# Side-chain swaps in an antibody against a bacterial antitoxin

The starting design is an antibody Fv modelled against an MbcA/ParS/Xre antitoxin family protein from Pseudomonadaceae.

Target sequence: MPESGVAEHLEQVEALAIEVFGSRATALAWLASPNFALDGRTPHSLCTTILGALQVRRLLRSIEYGGVL

Starting antibody: VH: QVQLVQSGAEVKKPGSSVKVSCKASGGSSSNPFIGWVRQAPGQGLEWVGSVFLDLDLQNYARKFQGRVTITADKSSNIAYMELTSLRFEDTAVYYCARNTSKRRRRRRRRPRGAIVVWGQGTTVTVSS VL: QSALTQPPSASGSPGQSVTISCTGTYNDFIIRGRVSWYQQHAGKVPKLMIFESSNRPSGVPDRFSGSKSGNTASLTVSGLQAEDEADYYCSSLDIQEFHHVFGGGTKLTVL

Folding the sequences together gives this model.
């Protein structure tokens, strides 16, 4: 069962991903795909807890800043 | 403005190690991201790896995995790249680079007018 | 070696437009990532020309533009000038494998 407040954090993660990638299609595909930085787990699967959602937000920030290199 | 100053040129033998430093000075930056890129003579740019200090996250190109270590000291604004088991093919200019975000209002999430600053490069020559 | 493929060379006459392509050949999460373009004159450090696929940093002339469609990013240089002769590299962060790649580079010659 998801933690209290998880739906709000997932909504925030989805909104941030759309902004970072510039399209909803890319954001949703990324959220559903296994990710090396998450030890092969999907970003969506981490968003079942508040701490996991915060970890996904931090990863999105690193993509936002690190993508120019 | 931020300026990146790298340590001086190195001449190394095969099998040894090199540690290149990169000091940030001037200006300010809210982004503790440091990347390392190399360029062999006459060749293109090649990503080596990076460190993002706020996440304690290092990423290395697979070809360097196990041979490279990238660290940074936030208090001194110095980043390091160490490459071990040097080969002749490691002869290159090694650049550090940093994405400098401009200050902006809280409700904006993206850098406006992003600037990537490069160090002057450090020539590493591997010869016997 | 590189997951981003660029033509090795491109050319155009002064005043014309040239487009340099950058095509993902490995992983469409590289293509879905943000694409940057770097200019490098001989003997100089690289300079960022385009970030986030289509944005120009302050100080980059508006004759440089970038776009991305499908599996390909493009850099267009319009109103070619002699000073545009340089090597151009695309780069992107693979958002699944979380590693960065550079294209092989394109030498742009102004005729």
């Amino acid at each position: 069962m998801p933690e209290s407040g998880v739906a709000e954090h997932l909504e925030q993660v989805e909104a941030l991903a759309i902004e970072v990638f510039g399209s909803r299609a890319t954001a949703l595909a990324w959220l559903a795909s296994p990710n090396f930085a998450l030890d092969g787990r999907t970003p969506h699967s981490l968003c079942t807890t508040i701490l996991g959602a915060l970890q996904v937000r931090r990863l999105l920030r690193s993509i936002e800043y690190g993508g120019v290199l | 403005q931020v300026q990146l100053v790298q340590s001086g040129a190195e001449v190394k033998k095969p099998g040894s190690s090199v540690k290149v430093s990169c000091k940030a000075s001037g200006g300010s930056s809210s982004n503790p991201f440091i990347g390392w890129v190399r360029q062999a003579p006459g060749q293109g740019l090649e990503w080596v790896g990076s460190v993002f200090l706020d996440l304690d996250l290092q990423n290395y190109a697979r070809k360097f995995q196990g041979r490279v270590t990238i660290t940074a000291d936030k208090s001194s604004n110095i980043a390091y790249m160490e490459l071990t088991s040097l080969r002749f093919e490691d002869t290159a200019v090694y650049y550090c680079a940093r994405n400098t975000s401009k200050r902006r209002r809280r409700r904006r999430r993206r850098p406006r007018g992003a600037i990537v600053v490069w160090g002057q490069g450090t020539t590493v020559t591997v010869s016997s | 070696q590189s997951a981003l493929t660029q033509p090795p060379s491109a050319s155009g006459s002064p005043g014309q437009s040239v487009t340099i392509s950058c095509t993902g050949t490995y992983n469409d999460f590289i293509i879905r990532g943000r694409v940057s373009w770097y200019q490098q004159h001989a003997g100089k450090v690289p300079k960022l020309m385009i970030f986030e696929s289509s944005n120009r940093p302050s100080g980059v002339p508006d004759r440089f533009s970038g776009s991305k469609s499908g599996n390909t990013a493009s850099l267009t240089v319009s109103g070619l000038q002699a000073e545009d002769e340089a090597d151009y590299y695309c780069s992107s962060l693979d958002i699944q494998e979380f590693h960065h790649v550079f294209g092989g580079g394109t030498k742009l010659t102004v005729l």

Numbering runs sequentially along each chain, without an antibody numbering scheme. The target's C-terminal tail lies between the two antibody chains. Heavy-chain Phe33 rests against target Gly66 and Leu69, while heavy-chain Asn99 hydrogen-bonds to the backbone of target Tyr65. In CDR-L3, light-chain Ile95 meets target Phe21, Trp30 and Ile63, and light-chain Phe98 covers target Ala37, Leu59 and Ile63.

All structures here are computer models, and the binding effects are predicted from them rather than measured. Each mutant is compared with the template, the best design so far.

## Tyrosine in place of heavy-chain Pro32, leucine in place of light-chain Ile31

This mutant is predicted to bind more tightly and becomes the template. Neither position steadily touches the target before or after, so direct contacts do not explain the gain. Elsewhere, heavy-chain Arg103 reaches target Arg61, and light-chain His100 hydrogen-bonds to the backbone of target Gly66.

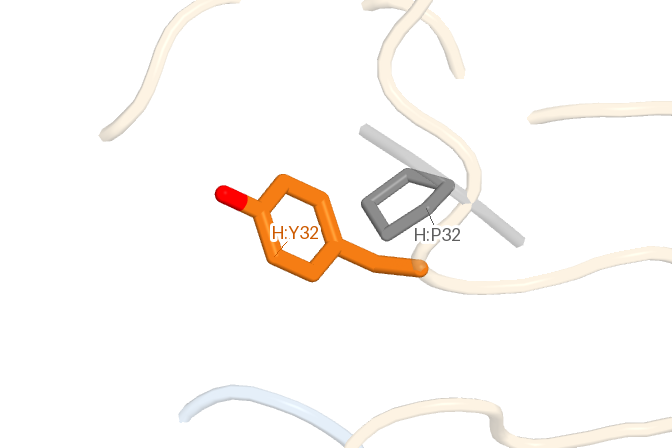
Tyrosine (orange) in place of heavy-chain Pro32 (gray), with no target residue (blue in other close-ups) near enough to draw. Throughout, dashed lines are the polar contacts of just the one model drawn; the description keeps to bonds found in a majority of the models.

## Alanine, aspartate and threonine in place of heavy-chain Phe33, Asn99 and Ile115

These swaps are predicted to weaken binding. Ala33 gives up most of the ring's packing on target Gly66 and Leu69, and Asp99 loses the hydrogen bond to target Tyr65. Position 115 has no steady contact either way. The pose also shifts, and no single swap can be blamed.

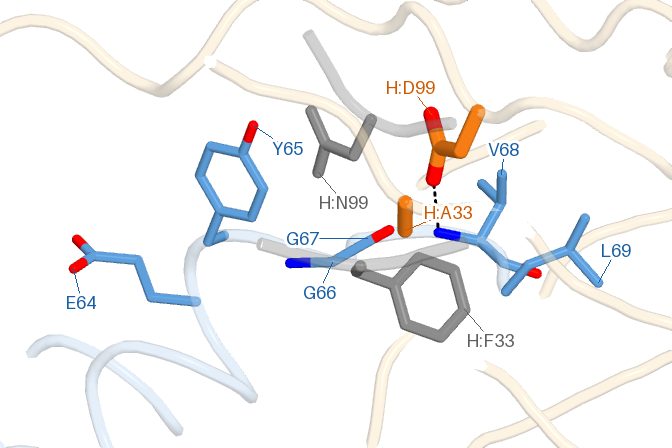
Alanine and aspartate in place of heavy-chain Phe33 and Asn99, beside target Glu64 through Leu69.

## Asparagine in place of heavy-chain Phe52

The predicted loss is large. In the template, this CDR-H2 ring lies against target Ser62. The mutant cannot be placed reliably, so we can only infer that a smaller, polar amide fails to replace the ring's packing.

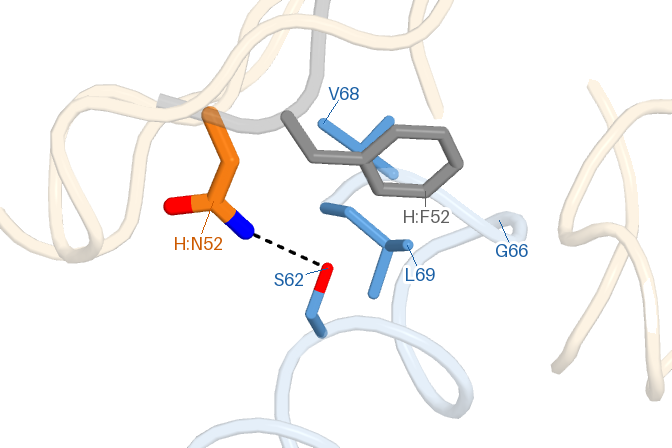
Asparagine in place of heavy-chain Phe52, with target Ser62, Gly66, Val68 and Leu69.

## Glycine in place of heavy-chain Arg104, valine in place of light-chain Phe29

This mutant is expected to be a much weaker binder, and its pose is uncertain. In the template, Arg104 only grazes target Glu19, whereas Phe29 in CDR-L1 covers target Ala29, Trp30 and Ser33.

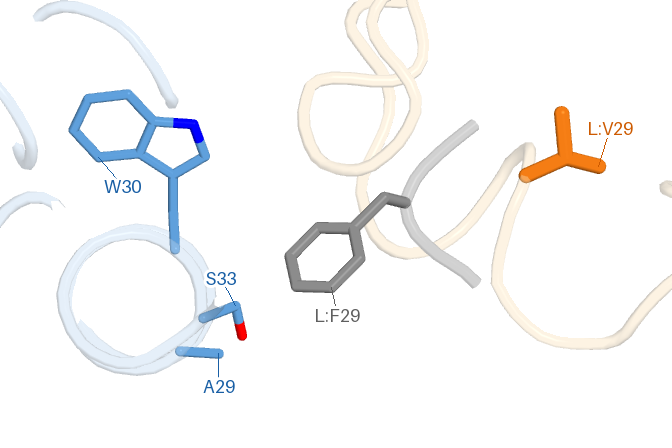
Valine in place of light-chain Phe29, laid onto the template's pose near target Ala29, Trp30 and Ser33.

## Valine in place of light-chain Phe29 alone

By itself, this swap is predicted to weaken binding sharply, again leaving no trustworthy pose. It is therefore enough to produce a large loss without the glycine. Valine is hydrophobic, but probably too short to span the surface that the ring covers.

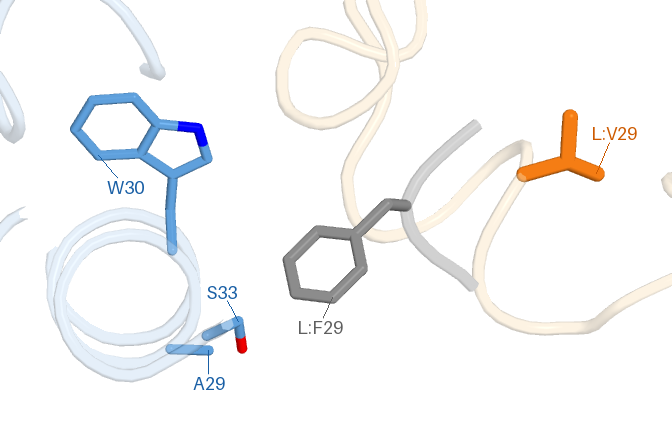
Valine alone in place of light-chain Phe29, overlaid on the template's pose with target Ala29, Trp30 and Ser33.

## Isoleucine in place of heavy-chain Gln58 and light-chain Arg32, methionine in place of light-chain Phe98

The predicted effect is positive, and all three swaps carry forward. Neither isoleucine makes a steady contact, while flexible Met98 takes over the ring's partners, target Ala37, Leu59 and Ile63. The pose shifts, bringing heavy-chain Arg62 and Gln65 against target Phe36 and breaking heavy-chain Asp54's hydrogen bond to target Arg58. The credit belongs to the set.

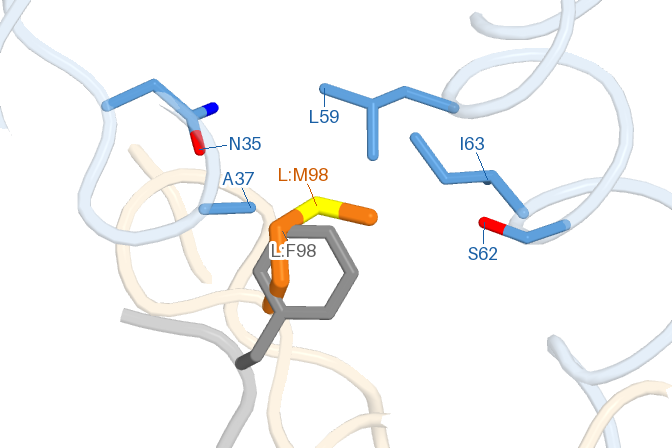
Methionine in place of light-chain Phe98, among target Ala37, Leu59 and Ile63.

## Threonine in place of heavy-chain Asn31, tyrosine in place of light-chain Phe29

The mutant is predicted to bind more weakly. Heavy-chain position 31 brushes target Tyr65 either way. Tyr29 hydrogen-bonds to target Ser33 but no longer packs against it or target Ala29, suggesting that the added hydroxyl pulls the ring out of position.

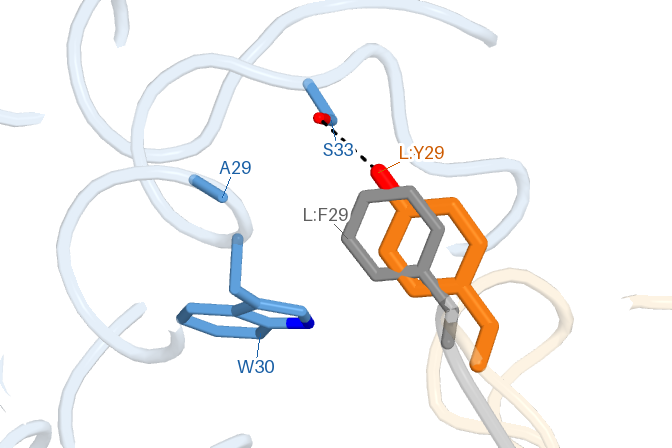
Tyrosine in place of light-chain Phe29, facing target Ala29, Trp30 and Ser33.

## Glutamate and leucine in place of light-chain Ser36 and Ile95

The pair gives a predicted loss. Glu36 lacks serine's faint contact with target Val68 and Leu69, and hydrogen bonds to the tail disappear elsewhere. Leu95 keeps its backbone hydrogen bonds to target Trp30 and Asn35 but stops packing against Trp30. Either the new charge or the altered branching could be responsible.

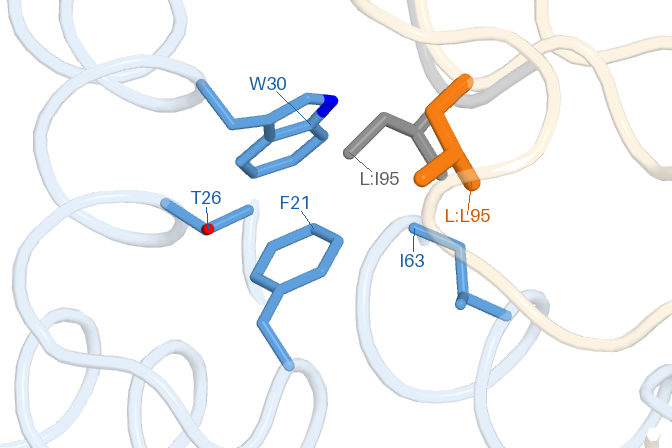
Leucine in place of light-chain Ile95, with target Phe21, Trp30 and Ile63.

## Serine in place of light-chain Ile95

The predicted effect is negative. The backbone hydrogen bonds again survive, but small, polar serine packs only against target Phe21, giving up target Trp30 and Ile63. Isoleucine's hydrophobic bulk and shape therefore seem to matter in their own right.

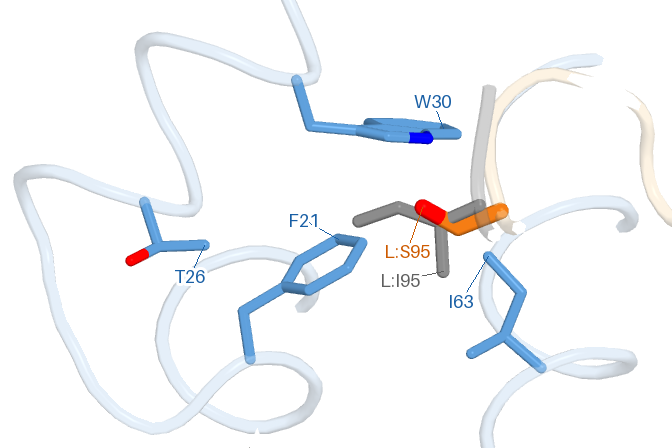
Serine in place of light-chain Ile95, near target Phe21, Trp30 and Ile63.

## Glutamine in place of heavy-chain Ile58, isoleucine and phenylalanine in place of light-chain Leu31 and Met98

Restoring these starting residues is predicted to weaken binding greatly. In the template, Leu31 skims target Phe21 and Ile63, and Met98 sits on target Ala37, Leu59 and Ile63. With no dependable pose for the mutant, contacts cannot explain the size of the loss.

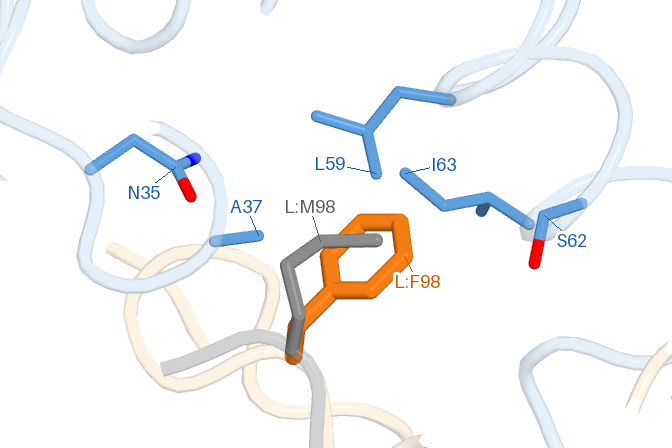
Phenylalanine in place of light-chain Met98, beside target Ala37, Leu59 and Ile63.

## Leucine in place of heavy-chain Phe52 and Val116, lysine in place of light-chain Arg34

This mutant is predicted to bind far more weakly. The pose moves, and position 52 trades target Ser62 for target Tyr65 and Val68. Leu116 loses valine's contact with target Val68, and Lys34 lacks arginine's hydrogen bond to the backbone of target Ile63. Swaps that look conservative can together rearrange an interface.

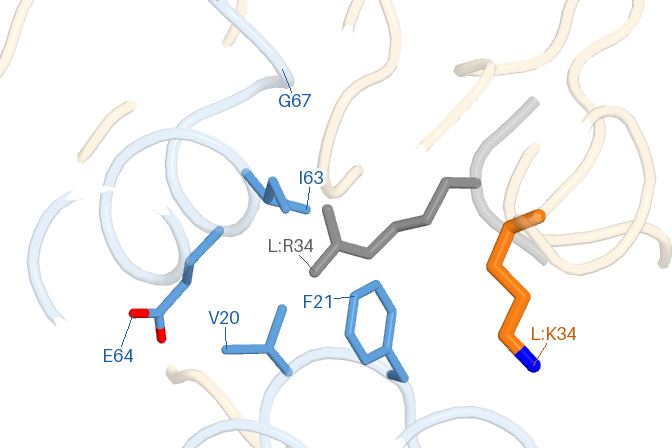
Lysine in place of light-chain Arg34, with target Phe21, Ile63 and Glu64.

## Glycine, tryptophan and asparagine in place of heavy-chain Phe33, Leu57 and Arg104

The combination is expected to be a weaker binder. Gly33 abandons target Gly66 and Leu69. Trp57 packs against target Ala37, Arg58 and Leu59, whereas leucine makes only glancing contacts, and position 104 has no steady partner either way. The missing Phe33 ring is a plausible cause, though it is not isolated here.

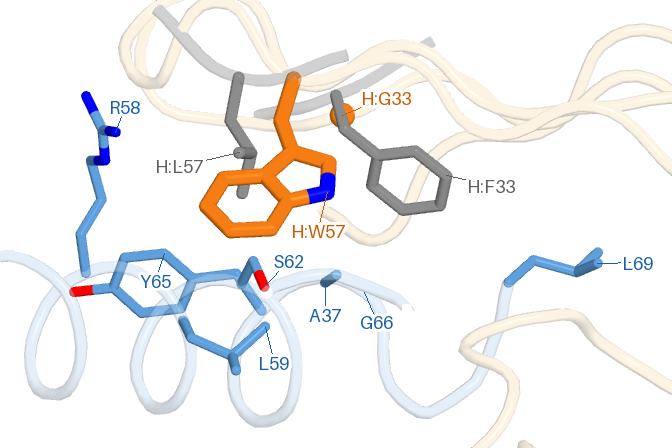
Glycine and tryptophan in place of heavy-chain Phe33 and Leu57, with target Ala37, Arg58, Leu59, Gly66 and Leu69.

## Valine in place of heavy-chain Asn31 and light-chain Ser91, threonine in place of light-chain Met98

The result is a predicted loss. Val31 no longer brushes target Tyr65, and Val91 has no hydroxyl to keep serine's hydrogen bond to the backbone of target Leu69. The shorter Thr98 still meets target Leu59 and Ile63, but trades packing against target Ala37 for a hydrogen bond to target Asn35. Any of the three swaps may contribute.

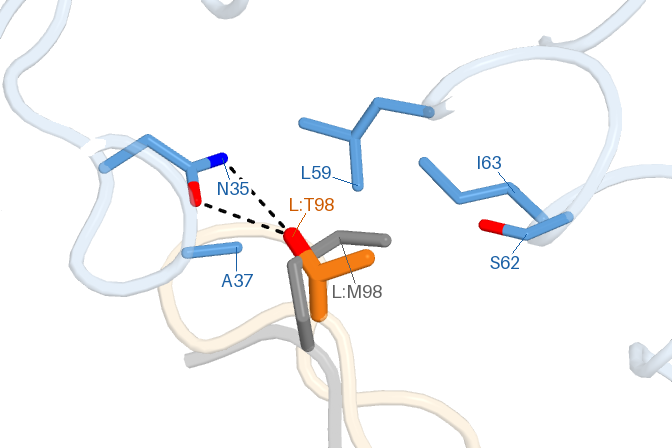
Threonine in place of light-chain Met98, near target Asn35, Ala37, Leu59 and Ile63.

## Tryptophan in place of heavy-chain Leu57 alone

This swap is predicted to strengthen binding and enters the template. Leucine merely brushes target Arg58, Leu59 and Ser62, whereas the broad indole settles against target Phe36 and Ala37. Heavy-chain Leu55 moves onto target Arg58 and Leu59, while heavy-chain Arg62 and Gln65 leave target Phe36. Better hydrophobic coverage probably explains the gain, which the companion swaps apparently mask in the earlier Trp57 mutant.

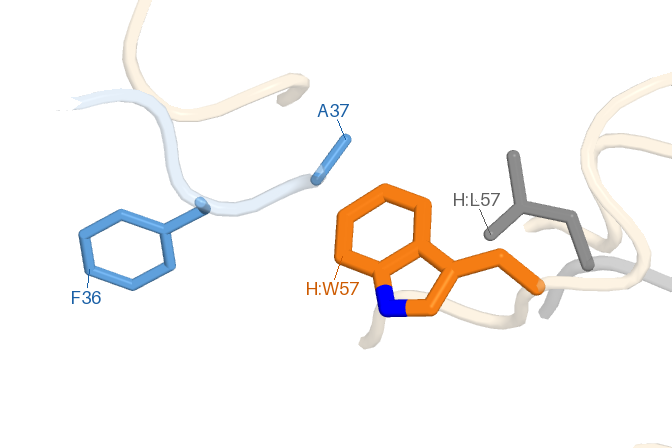
Tryptophan in place of heavy-chain Leu57 beside target Phe36 and Ala37, with the old binder laid onto the new pose.

## Methionine in place of heavy-chain Trp57, arginine in place of light-chain Glu97

This pair is predicted to weaken binding. Met57 lies against target Arg58, Leu59 and Ser62, leaving the indole's patch on target Phe36 and Ala37. Light-chain position 97 touches target Phe36 with either charge. The lost aromatic packing is a plausible cause, though the charge reversal may also matter.

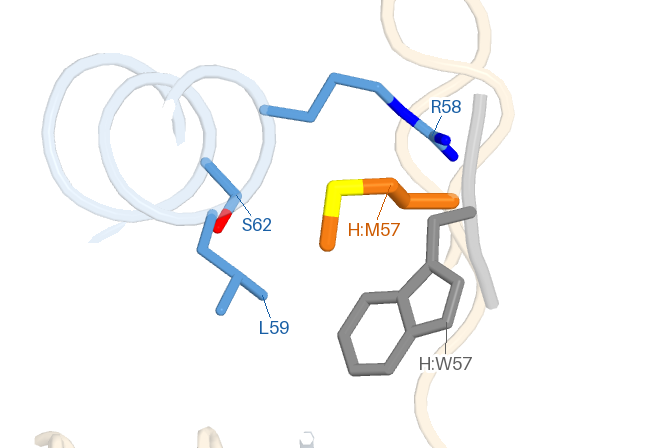
Methionine in place of heavy-chain Trp57 near target Arg58, Leu59 and Ser62, with the old binder laid onto the new pose.

## The final template and what the target wants

The best design is the mutant made by adding heavy-chain Trp57 alone. It also carries heavy-chain Tyr32 and Ile58 and light-chain Leu31, Ile32 and Met98. Its interface is modelled with confidence, and it is predicted to bind far more tightly than the starting antibody.

Final antibody: VH: QVQLVQSGAEVKKPGSSVKVSCKASGGSSSNYFIGWVRQAPGQGLEWVGSVFLDLDWINYARKFQGRVTITADKSSNIAYMELTSLRFEDTAVYYCARNTSKRRRRRRRRPRGAIVVWGQGTTVTVSS VL: QSALTQPPSASGSPGQSVTISCTGTYNDFILIGRVSWYQQHAGKVPKLMIFESSNRPSGVPDRFSGSKSGNTASLTVSGLQAEDEADYYCSSLDIQEMHHVFGGGTKLTVL

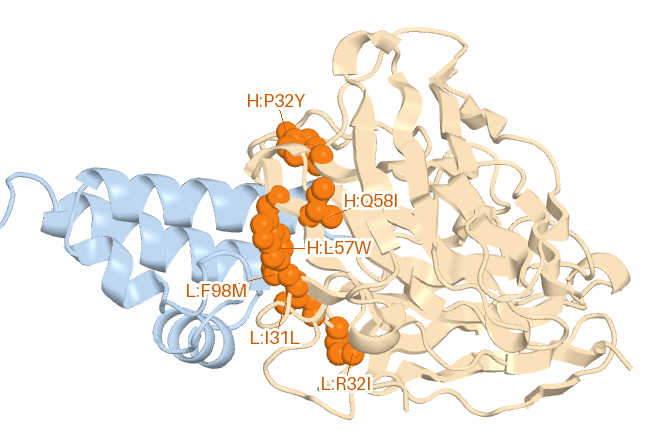
The final complex, with the target pale blue, the antibody pale orange and the side chains that differ from the start as orange spheres.

The predictions favor well-fitted hydrophobic side chains across the target's body. In the light chain, that means Phe29 over target Ala29, Trp30 and Ser33, Ile95 against target Phe21, Trp30 and Ile63, and probably Met98 on target Leu59 and Ile63. In the heavy chain, they favor the large ring of Trp57 on target Phe36 and Ala37. They also favor keeping heavy-chain Phe52, although its final contacts do not show why.

At the target's tail, the favored designs pack heavy-chain Phe33 against target Gly66 and Leu69, and hydrogen-bond to the target's backbone through heavy-chain Asn99 and light-chain Arg34 and Ser91. That evidence is less certain, since these positions change only alongside others. The predictions argue most clearly against shrinking light-chain Phe29, or putting a small polar residue in place of heavy-chain Phe52 or light-chain Ile95.